# Designing a helical minibinder against GrpE

The target is GrpE from a Patescibacteria group bacterium, a protein known as the nucleotide exchange factor of the chaperone DnaK. The site is a largely helical surface, with hydrophobic side chains flanked by charged and polar ones.

Target sequence: MSDEEKNERQSVYENEPEENEPEQTDFELDETGGANQIRDKIKKLKEKLIKCGGEKQEYLTGWQRAQADFINYRKRQEEQMGEWLKMAEVGLVTELLLVLDTLDAVKNNLHSMLNVQVEEVDSIRKQLMDILSKRGLEEIKAVGEKFSPEFHEAIEQVEAGEEEGVITEEAQKGYLLNGRVIRTSKVKVAK

Starting binder: SILFEILIELAERLEKALKKVIKEIKDNDDDDDDDDDKKKKAIKQLRAAIRRLRKIEVKLKRLQ

The predicted pose of the binder on its target:
């Protein structure tokens, strides 16, 4: 339903001006019975028209109120759906990230055997990450950063030549969605 | 929405690409026996990923 139809609806119902009496003596007054009957009929039709116009206005007001209530209801439902989609989006993004983790594991195990199909998979992965990053997905920086429990989960402490508490290896990528951590990075830290 | 349609298309393309990867692994017969265990593990993981993608596709289609 477009806004253009509202303008056409108003043009169809033209009732103006309603209170002006037509020229009731502009015609014959030869027979008093005939002229008086026509004037009485015109007066009765005017009264019916005014009453009909009043009823039309009452229905229009009720319709406009119902339309406003429906618009407000739709707006509230869309807001609730938006919040539901945000929760469903996190769940779906998390499921996609688990698929990408599997691809990373397979790539690490078979990197020398999979030349052509890995490129197609990497292209699709890049397109997914591009779309998700435009929706607020950000990868948590891990290797070379200092461990922070807010962003990282330490799964192992290793002896490395690095400063204590520096992340040396990322076992699983972590992510932010709209600034909120949806999955911490699983990391190995220097001891 | 158009976003969900794109994500569905990409998930379907990824599923098809993973099936090709599985076929490539099976066709790449290596003389090294140690690779047989890696191949079997990779195929199992890729099949699980495909199953997860199919579930994601269903969920995305319900949200349209």
């Amino acid at each position: 339903m477009s806004d253009e139809e509202k303008n056409e609806r108003q043009s169809v119902y033209e009732n103006e001006p309603e209170e002006n009496e037509p020229e009731q003596t502009d015609f014959e007054l030869d027979e008093t019975g005939g002229a008086n009957q026509i004037r009485d009929k015109i007066k009765k039709l005017k009264e019916k028209l005014i009453k009909c116009g009043g009823e039309k206005q009452e229905y229009l007001t009720g319709w406009q109120r119902a339309q406003a209530d429906f618009i407000n209801y739709r707006k509230r439902q869309e807001e609730q759906m938006g919040e539901w989609l945000k929760m469903a989006e996190v769940g779906l993004v998390t499921e996609l990230l688990l698929v990408l983790d599997t691809l990373d594991a397979v790539k690490n195990n078979l990197h020398s055997m999979l030349n052509v199909q890995v490129e197609e998979v990497d292209s699709i992965r890049k397109q997914l990450m591009d779309i998700l990053s435009k929706r607020g997905l950000e990868e948590i920086k891990a290797v070379g950063e200092k461990f922070s429990p807010e962003f990282h989960e330490a799964i192992e402490q290793v002896e490395a030549g690095e400063e204590e508490g520096v992340i040396t290896e990322e076992a699983q990528k972590g992510y932010l969605l709209n600034g909120r951590v949806i999955r911490t990075s699983k990391v190995k830290v220097a001891k | 929405s158009i976003l969900f349609e794109i994500l569905i298309e990409l998930a379907e393309r990824l599923e098809k690409a993973l099936k090709k990867v599985i076929k490539e692994i099976k066709d790449n017969d290596d003389d090294d026996d140690d690779d047989d265990d890696k191949k079997k593990k990779a195929i199992k993981q890729l099949r699980a990923a495909i199953r997860r993608l199919r579930k994601i596709e269903v969920k995305l289609k319900r949200l349209q």

The binder has 64 residues and lays two helices against the site. Residues numbered up to 64 below are the binder's, and all higher numbers are the target's. Every structure and effect on binding described here is computed, with nothing measured. Each mutant is compared with the parent sequence, meaning the best design up to that point.

## The middle of helix 2

Leu53Glu is predicted to bind better and becomes the parent sequence. Both side chains rest on the target's Val99, so the local contact explains little. The binder shifts, however: Arg13 gains a salt bridge to Glu120 and a hydrogen bond to Ser123, while Glu24 reaches the backbone of Gln117. These may outweigh the packing lost at Leu18, Ile25 and Lys39.

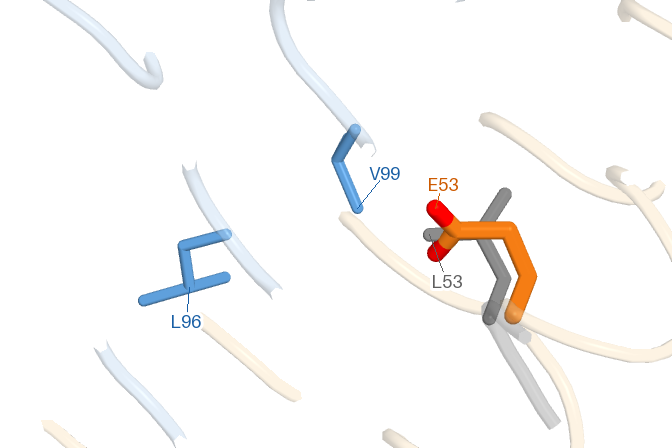
Leu53Glu beside the target's Leu96 and Val99, with the old side chain gray, the new one orange and target residues blue, as in all close-ups. Here and below, any dashes link polar atoms that lie close in one sampled model; the text counts only contacts that most of the models share.

Arg52Gln comes out far behind in the prediction. The arginine lies against Leu98 and hydrogen bonds to Thr102, whereas glutamine only grazes Glu95 and Leu98, and the binder moves. Arginine's reach probably matters, and its charge suits the neighboring Glu95.

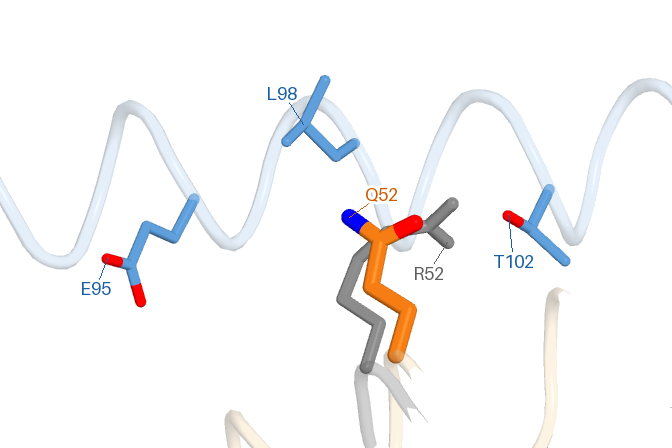
Arg52Gln with the target's Glu95, Leu98 and Thr102.

## The helix ends and the hydrophobic face

The predicted effect of Leu3Phe/Asn28Ser/Lys38Trp/Leu63Ala is negative. Phe3 adds Ile131 to its contact with Arg135, and Trp38 covers Leu110 as well as Met113. Ser28 gives up a marginal contact, and Ala63 loses the leucine's hold on Lys86 and Val90. That last loss is a plausible cost, though the four replacements cannot be separated.

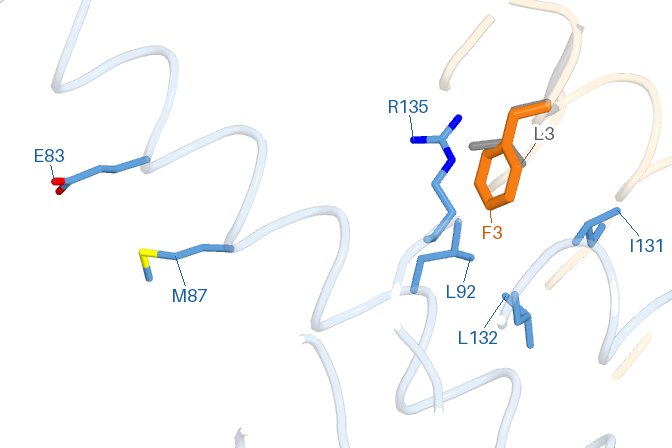
Leu3Phe with the target's Glu83, Met87, Leu92, Ile131, Leu132 and Arg135.

Phe4Ile/Leu14Lys is predicted to bind far worse, and the binder can no longer be placed reliably. In the parent sequence, Phe4 meets Lys86 and Met87, and Leu14 sits against Leu103 and Ile124. Burying a charge between those hydrophobic residues is likely costly, but losing the ring may also contribute.

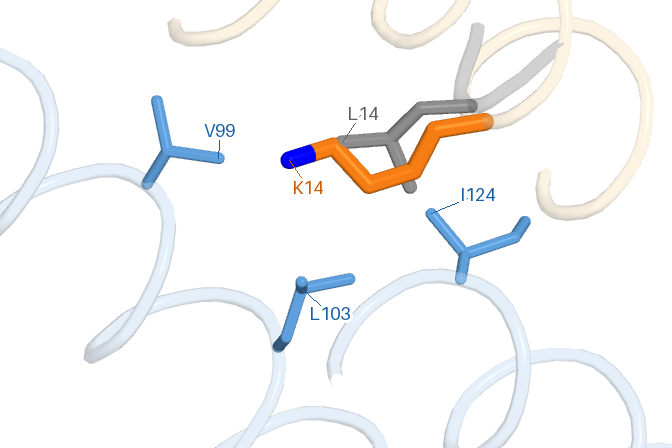
Leu14Lys with the target's Val99, Leu103 and Ile124.

Leu18Met is a much poorer predicted binder. Leucine only brushes Thr102 and Val106, while methionine reaches Val99 and Leu103, which looks like a gain. But the binder repositions, and Ala17 and Glu24 lose their contacts with Glu120 and Gln117. The longer chain may find its partners at its neighbors' expense.

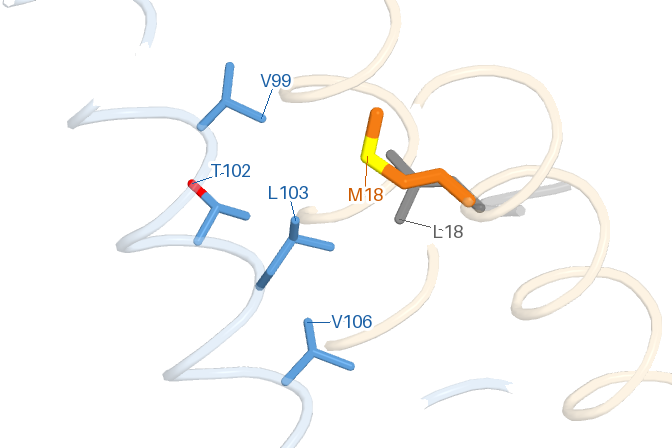
Leu18Met with the target's Val99, Thr102, Leu103 and Val106.

Leu7Val is predicted to be strongly deleterious. Leucine lightly touches Met87, Leu128 and Ile131. Valine meets Leu96 instead, in a shifted arrangement where Arg13 loses Ser123 and Ile124. A side chain branched close to the backbone favors a helix less and may seat this one differently.

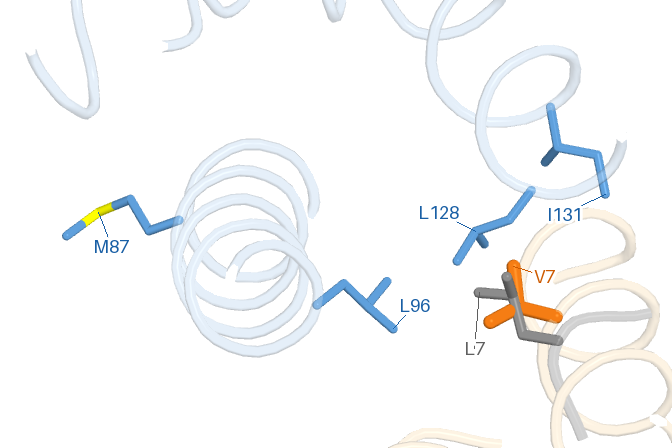
Leu7Val with the target's Met87, Leu96, Leu128 and Ile131.

Phe4Ile/Lys38Gly/Leu46Met/Leu63Arg falls far behind in the prediction. Ile4 loses the ring's contacts with Lys86 and Met87, and Gly38 hardly reaches Met113. As the binder moves, position 46 trades Leu110 for Val106, and position 63 leaves Lys86 and Val90 for Leu92. The cause is not isolated, though positions 4 and 63 both abandon the same patch.

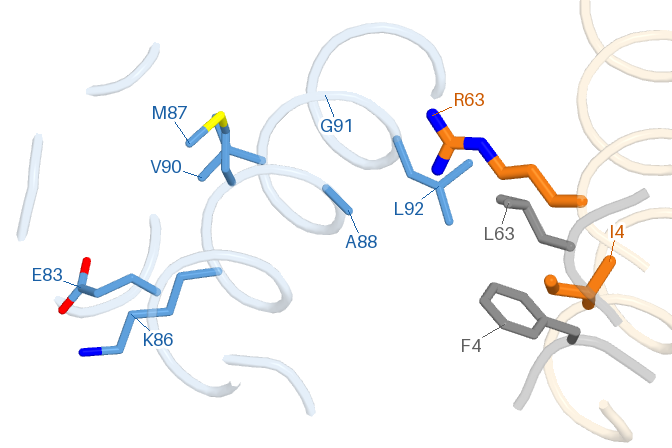
Leu63Arg and Phe4Ile near the target's Glu83, Lys86, Met87, Val90 and Leu92.

## The polar edge around Glu120 and Gln127

For Arg13Leu/Ala17Leu, the predicted effect is strongly negative. Arg13 pairs with Glu120, hydrogen bonds to Ser123 and Gln127, and lays its stem on Ile124. Leucine cannot make those polar bonds and only skims Gln127. Position 17 moves from Glu120 to Ile124 as the binder shifts, so added bulk there may share the blame.

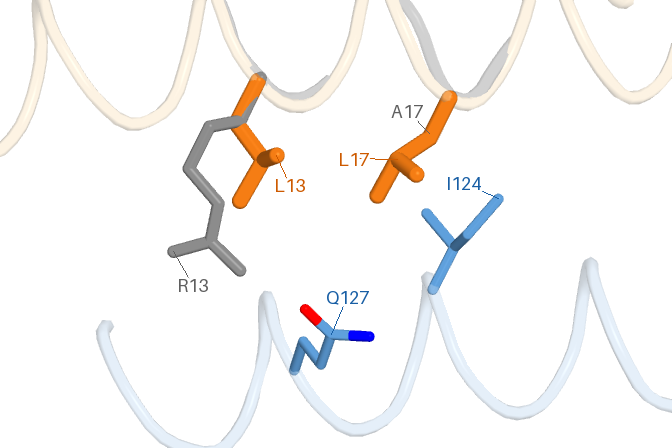
Arg13Leu and Ala17Leu with the target's Ile124 and Gln127, the old binder overlaid on the new pose.

## The start of helix 1 and the Met87 patch

Phe4Tyr is predicted to bind worse. With the added hydroxyl, the ring leaves Lys86 and Met87 for Leu92, and Ile6 loses Ile131. In this background, the more polar ring apparently finds a less useful seat.

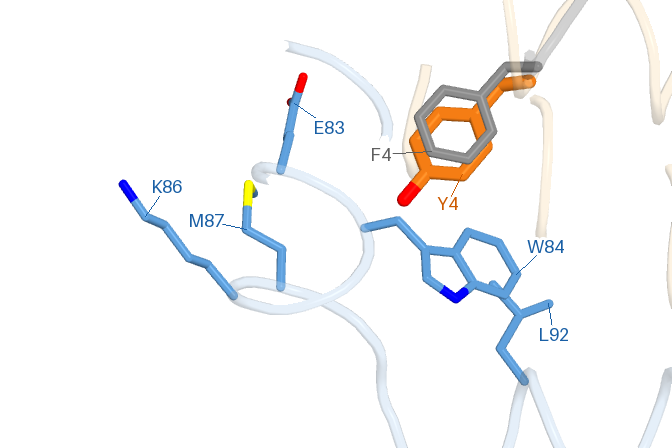
Phe4Tyr with the target's Glu83, Trp84, Lys86, Met87 and Leu92.

Leu3Phe/Glu24Gln comes out ahead in the prediction and is the new parent sequence. Where leucine meets only Arg135, Phe3 also contacts Glu83, Met87, Ile131 and Leu132, a hydrophobic patch with charged edges that suits a broad ring. Gln24 keeps the hydrogen bond to Gln117's backbone and adds Val116. Lys20 takes over Glu120 from Arg13, and Arg52 pairs with Glu95. Either replacement could drive the gain, and the earlier Phe3 mutant shows that the ring alone is no guarantee.

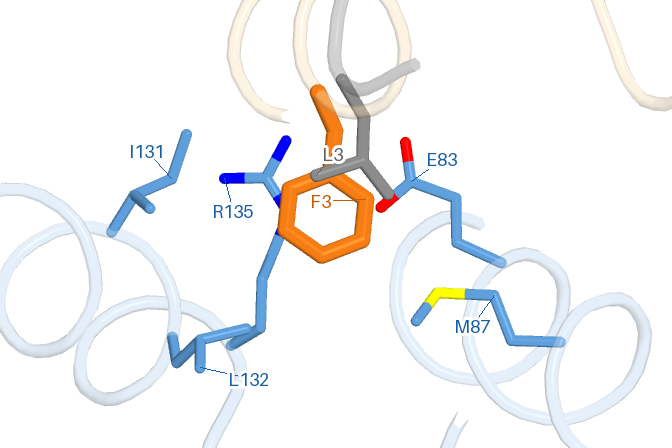
Leu3Phe with the target's Glu83, Met87, Ile131, Leu132 and Arg135.

Phe3Ile/Lys38Arg/Glu53Leu/Leu63Gln is a poorer predicted binder. Ile3 retains only Arg135, and Gln63 lets go of Lys86, Met87 and Val90. Leu53 stays on Val99. Arg38 makes new hydrogen bonds to the backbone at Asn109 and His111, but these seemingly cannot offset the thinner packing around Met87.

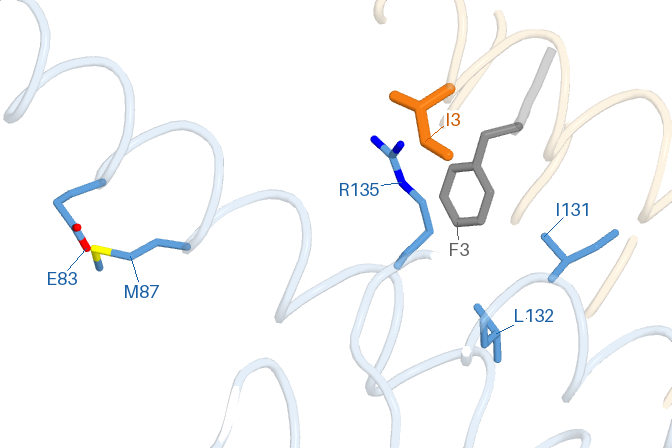
Phe3Ile with the target's Glu83, Met87, Ile131, Leu132 and Arg135.

## The center of the site, around Leu103 and Ile124

Leu7Ile/Leu14Tyr/Leu46Phe/Leu60Met is predicted to be deleterious. Tyr14 keeps Leu103, gains Val99 and hydrogen bonds to Thr102, but releases Ile124. Ile7 moves from Met87 to Leu96, as valine did, Phe46 leaves Leu110 for Thr102, Ala105 and Val106, and Met60 stays on Leu92. Phe3 loses Glu83 and Met87, suggesting that bulk in the center may unseat the end of helix 1.

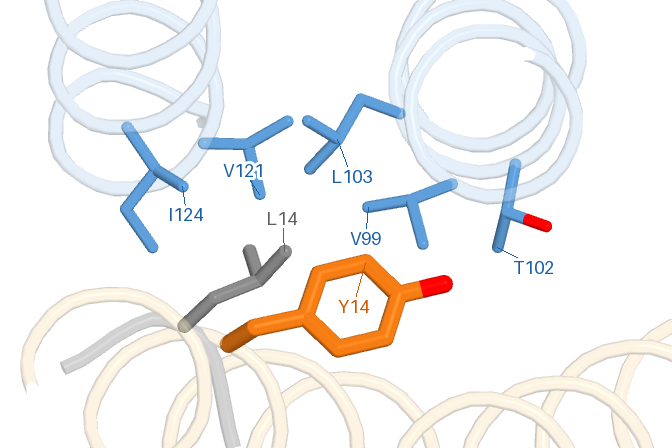
Leu14Tyr with the target's Val99, Thr102, Leu103, Val121 and Ile124.

Ser1Asn/Arg13Leu/Ala42Gly/Lys55Met is predicted to bind much worse. Leu13 loses the hydrogen bond to Gln127 and most of its contact with Ile124. Met55 cannot form lysine's salt bridge to Glu95, although Lys59 steps in. Gly42 loosens from Leu110, and position 1 remains marginal. The result fits a need for Arg13 without proving it.

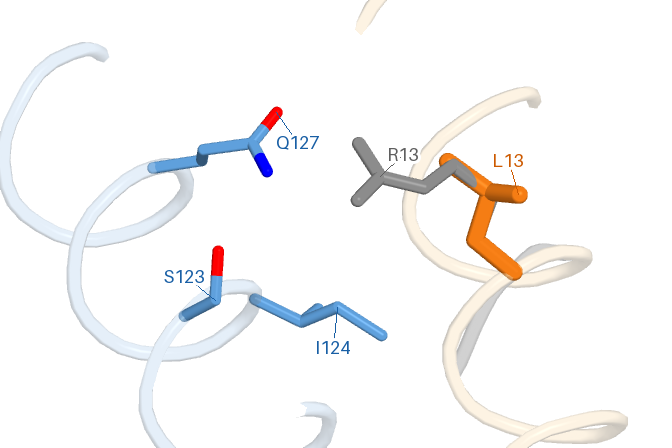
Arg13Leu with the target's Ser123, Ile124 and Gln127.

With Leu14Met/Lys55Pro, the predicted effect is negative. Met14 keeps Leu103 and Ile124 and adds Val99 and Thr102, yet Phe3 again leaves Glu83 and Met87. Pro55 loses the salt bridge to Glu95 and probably strains helix 2, so the methionine cannot be judged separately.

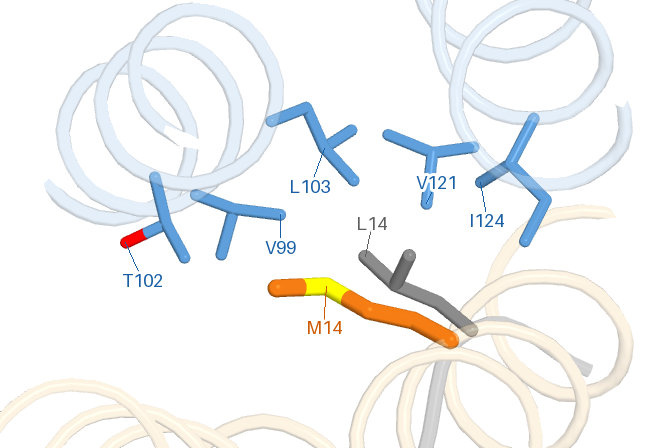
Leu14Met with the target's Val99, Thr102, Leu103, Val121 and Ile124.

## Along helix 1, from Glu83 to Val121

Phe4Tyr/Gln24Ala/Asp31Asn/Glu53Leu is a better predicted binder and takes over as the parent sequence. Tyr4 releases Lys86, stays on Glu83 and Met87, and hydrogen bonds to Glu83's backbone. Ala24 trades its hydrogen bond for packing against Leu114 and Gln117, and Leu18 gains Leu103 and Val121. Position 31, in the loop, still has no lasting target contact, and position 53 remains on Val99.

Tyrosine at position 4 and leucine at 53 each lost out on their own earlier, so context appears to matter. The neighboring Phe3 may help seat the tyrosine, but no single replacement can be credited.

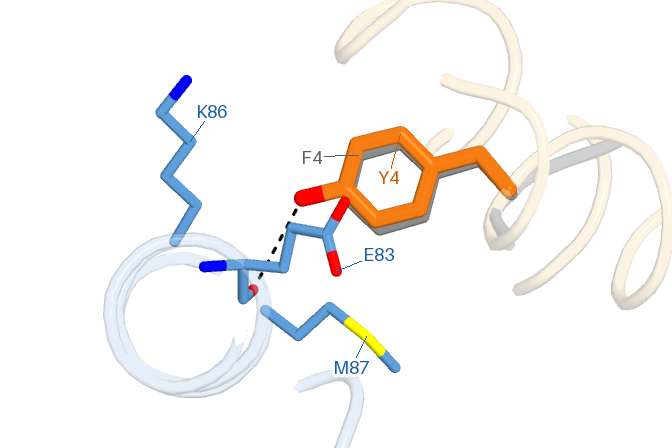
Phe4Tyr with the target's Glu83, Lys86 and Met87.

Ser1Met/Leu18Phe comes out behind in the prediction. Methionine forfeits the serine's hydrogen bond to Glu83. Phe18 keeps Leu103 and Val121 and adds Thr102, so its contacts show no obvious fault. The lost bond, a tight fit for the ring, or both could be responsible.

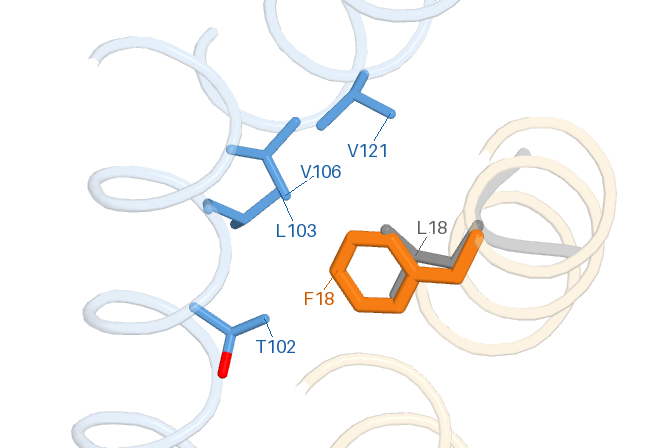
Leu18Phe with the target's Thr102, Leu103, Val106 and Val121.

Ala17Leu/Leu53Gly is predicted to bind far worse. Leu17 extends beyond Glu120 to Val121 and Ile124, but Leu18 loses Leu103, hinting at crowding. Gly53 gives up Val99, which both leucine and glutamate cover, and glycine also tends to weaken a helix.

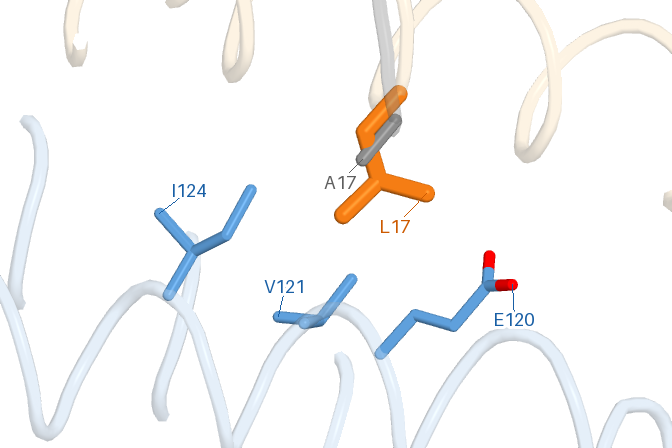
Ala17Leu with the target's Glu120, Val121 and Ile124.

## What the GrpE surface asks of a binder

The best design is the parent sequence carrying Leu3Phe/Phe4Tyr/Glu24Ala/Asp31Asn relative to the start, with position 53 back to leucine. It is predicted to bind far better than the starting binder, and its interface is modelled with confidence.

Final binder: SIFYEILIELAERLEKALKKVIKAIKDNDDNDDDDDDKKKKAIKQLRAAIRRLRKIEVKLKRLQ

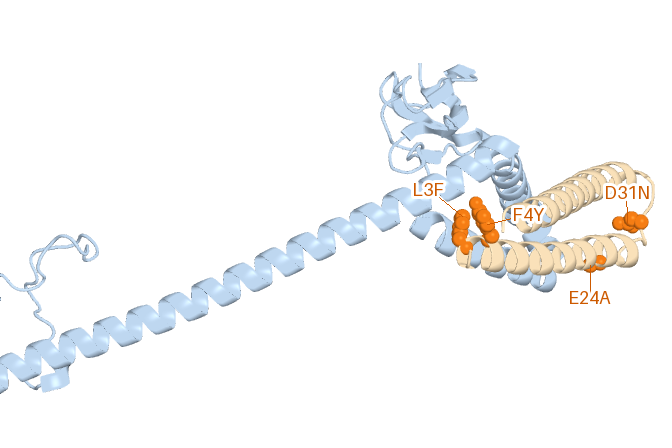
The final complex, with the target pale blue, the binder pale orange and side chains that differ from the start as orange spheres.

The predictions favor aromatic rings at the start of helix 1: Phe3 against the target's Trp84, Ile131, Leu132 and Arg135, and, in that company, Tyr4 against Glu83 and Met87. Leucines carry much of the remaining hydrophobic contact, with Leu7 and Leu63 on Met87, Leu10 on Leu128, and Leu14 and Leu18 around Leu103. On helix 2, Ile56 and Leu60 cover Leu92, and position 53 needs enough side chain to reach Val99.

Along the edges, the predictions favor long, basic side chains: Arg13 across Ile124 to Gln127, Lys20 at Glu120, and Arg52 and Lys55 at Glu95. Small residues fit at positions 17 and 24.

They disfavor valine at position 7, methionine at 18 and glutamine at 52. Less certainly, because these changes come in combinations, they argue against charge at 14, bulk at 17, removing Arg13 or Leu63, and glycine or proline within the helices. Extra contacts at one position often come with losses elsewhere, so each replacement is best judged by how the whole binder sits.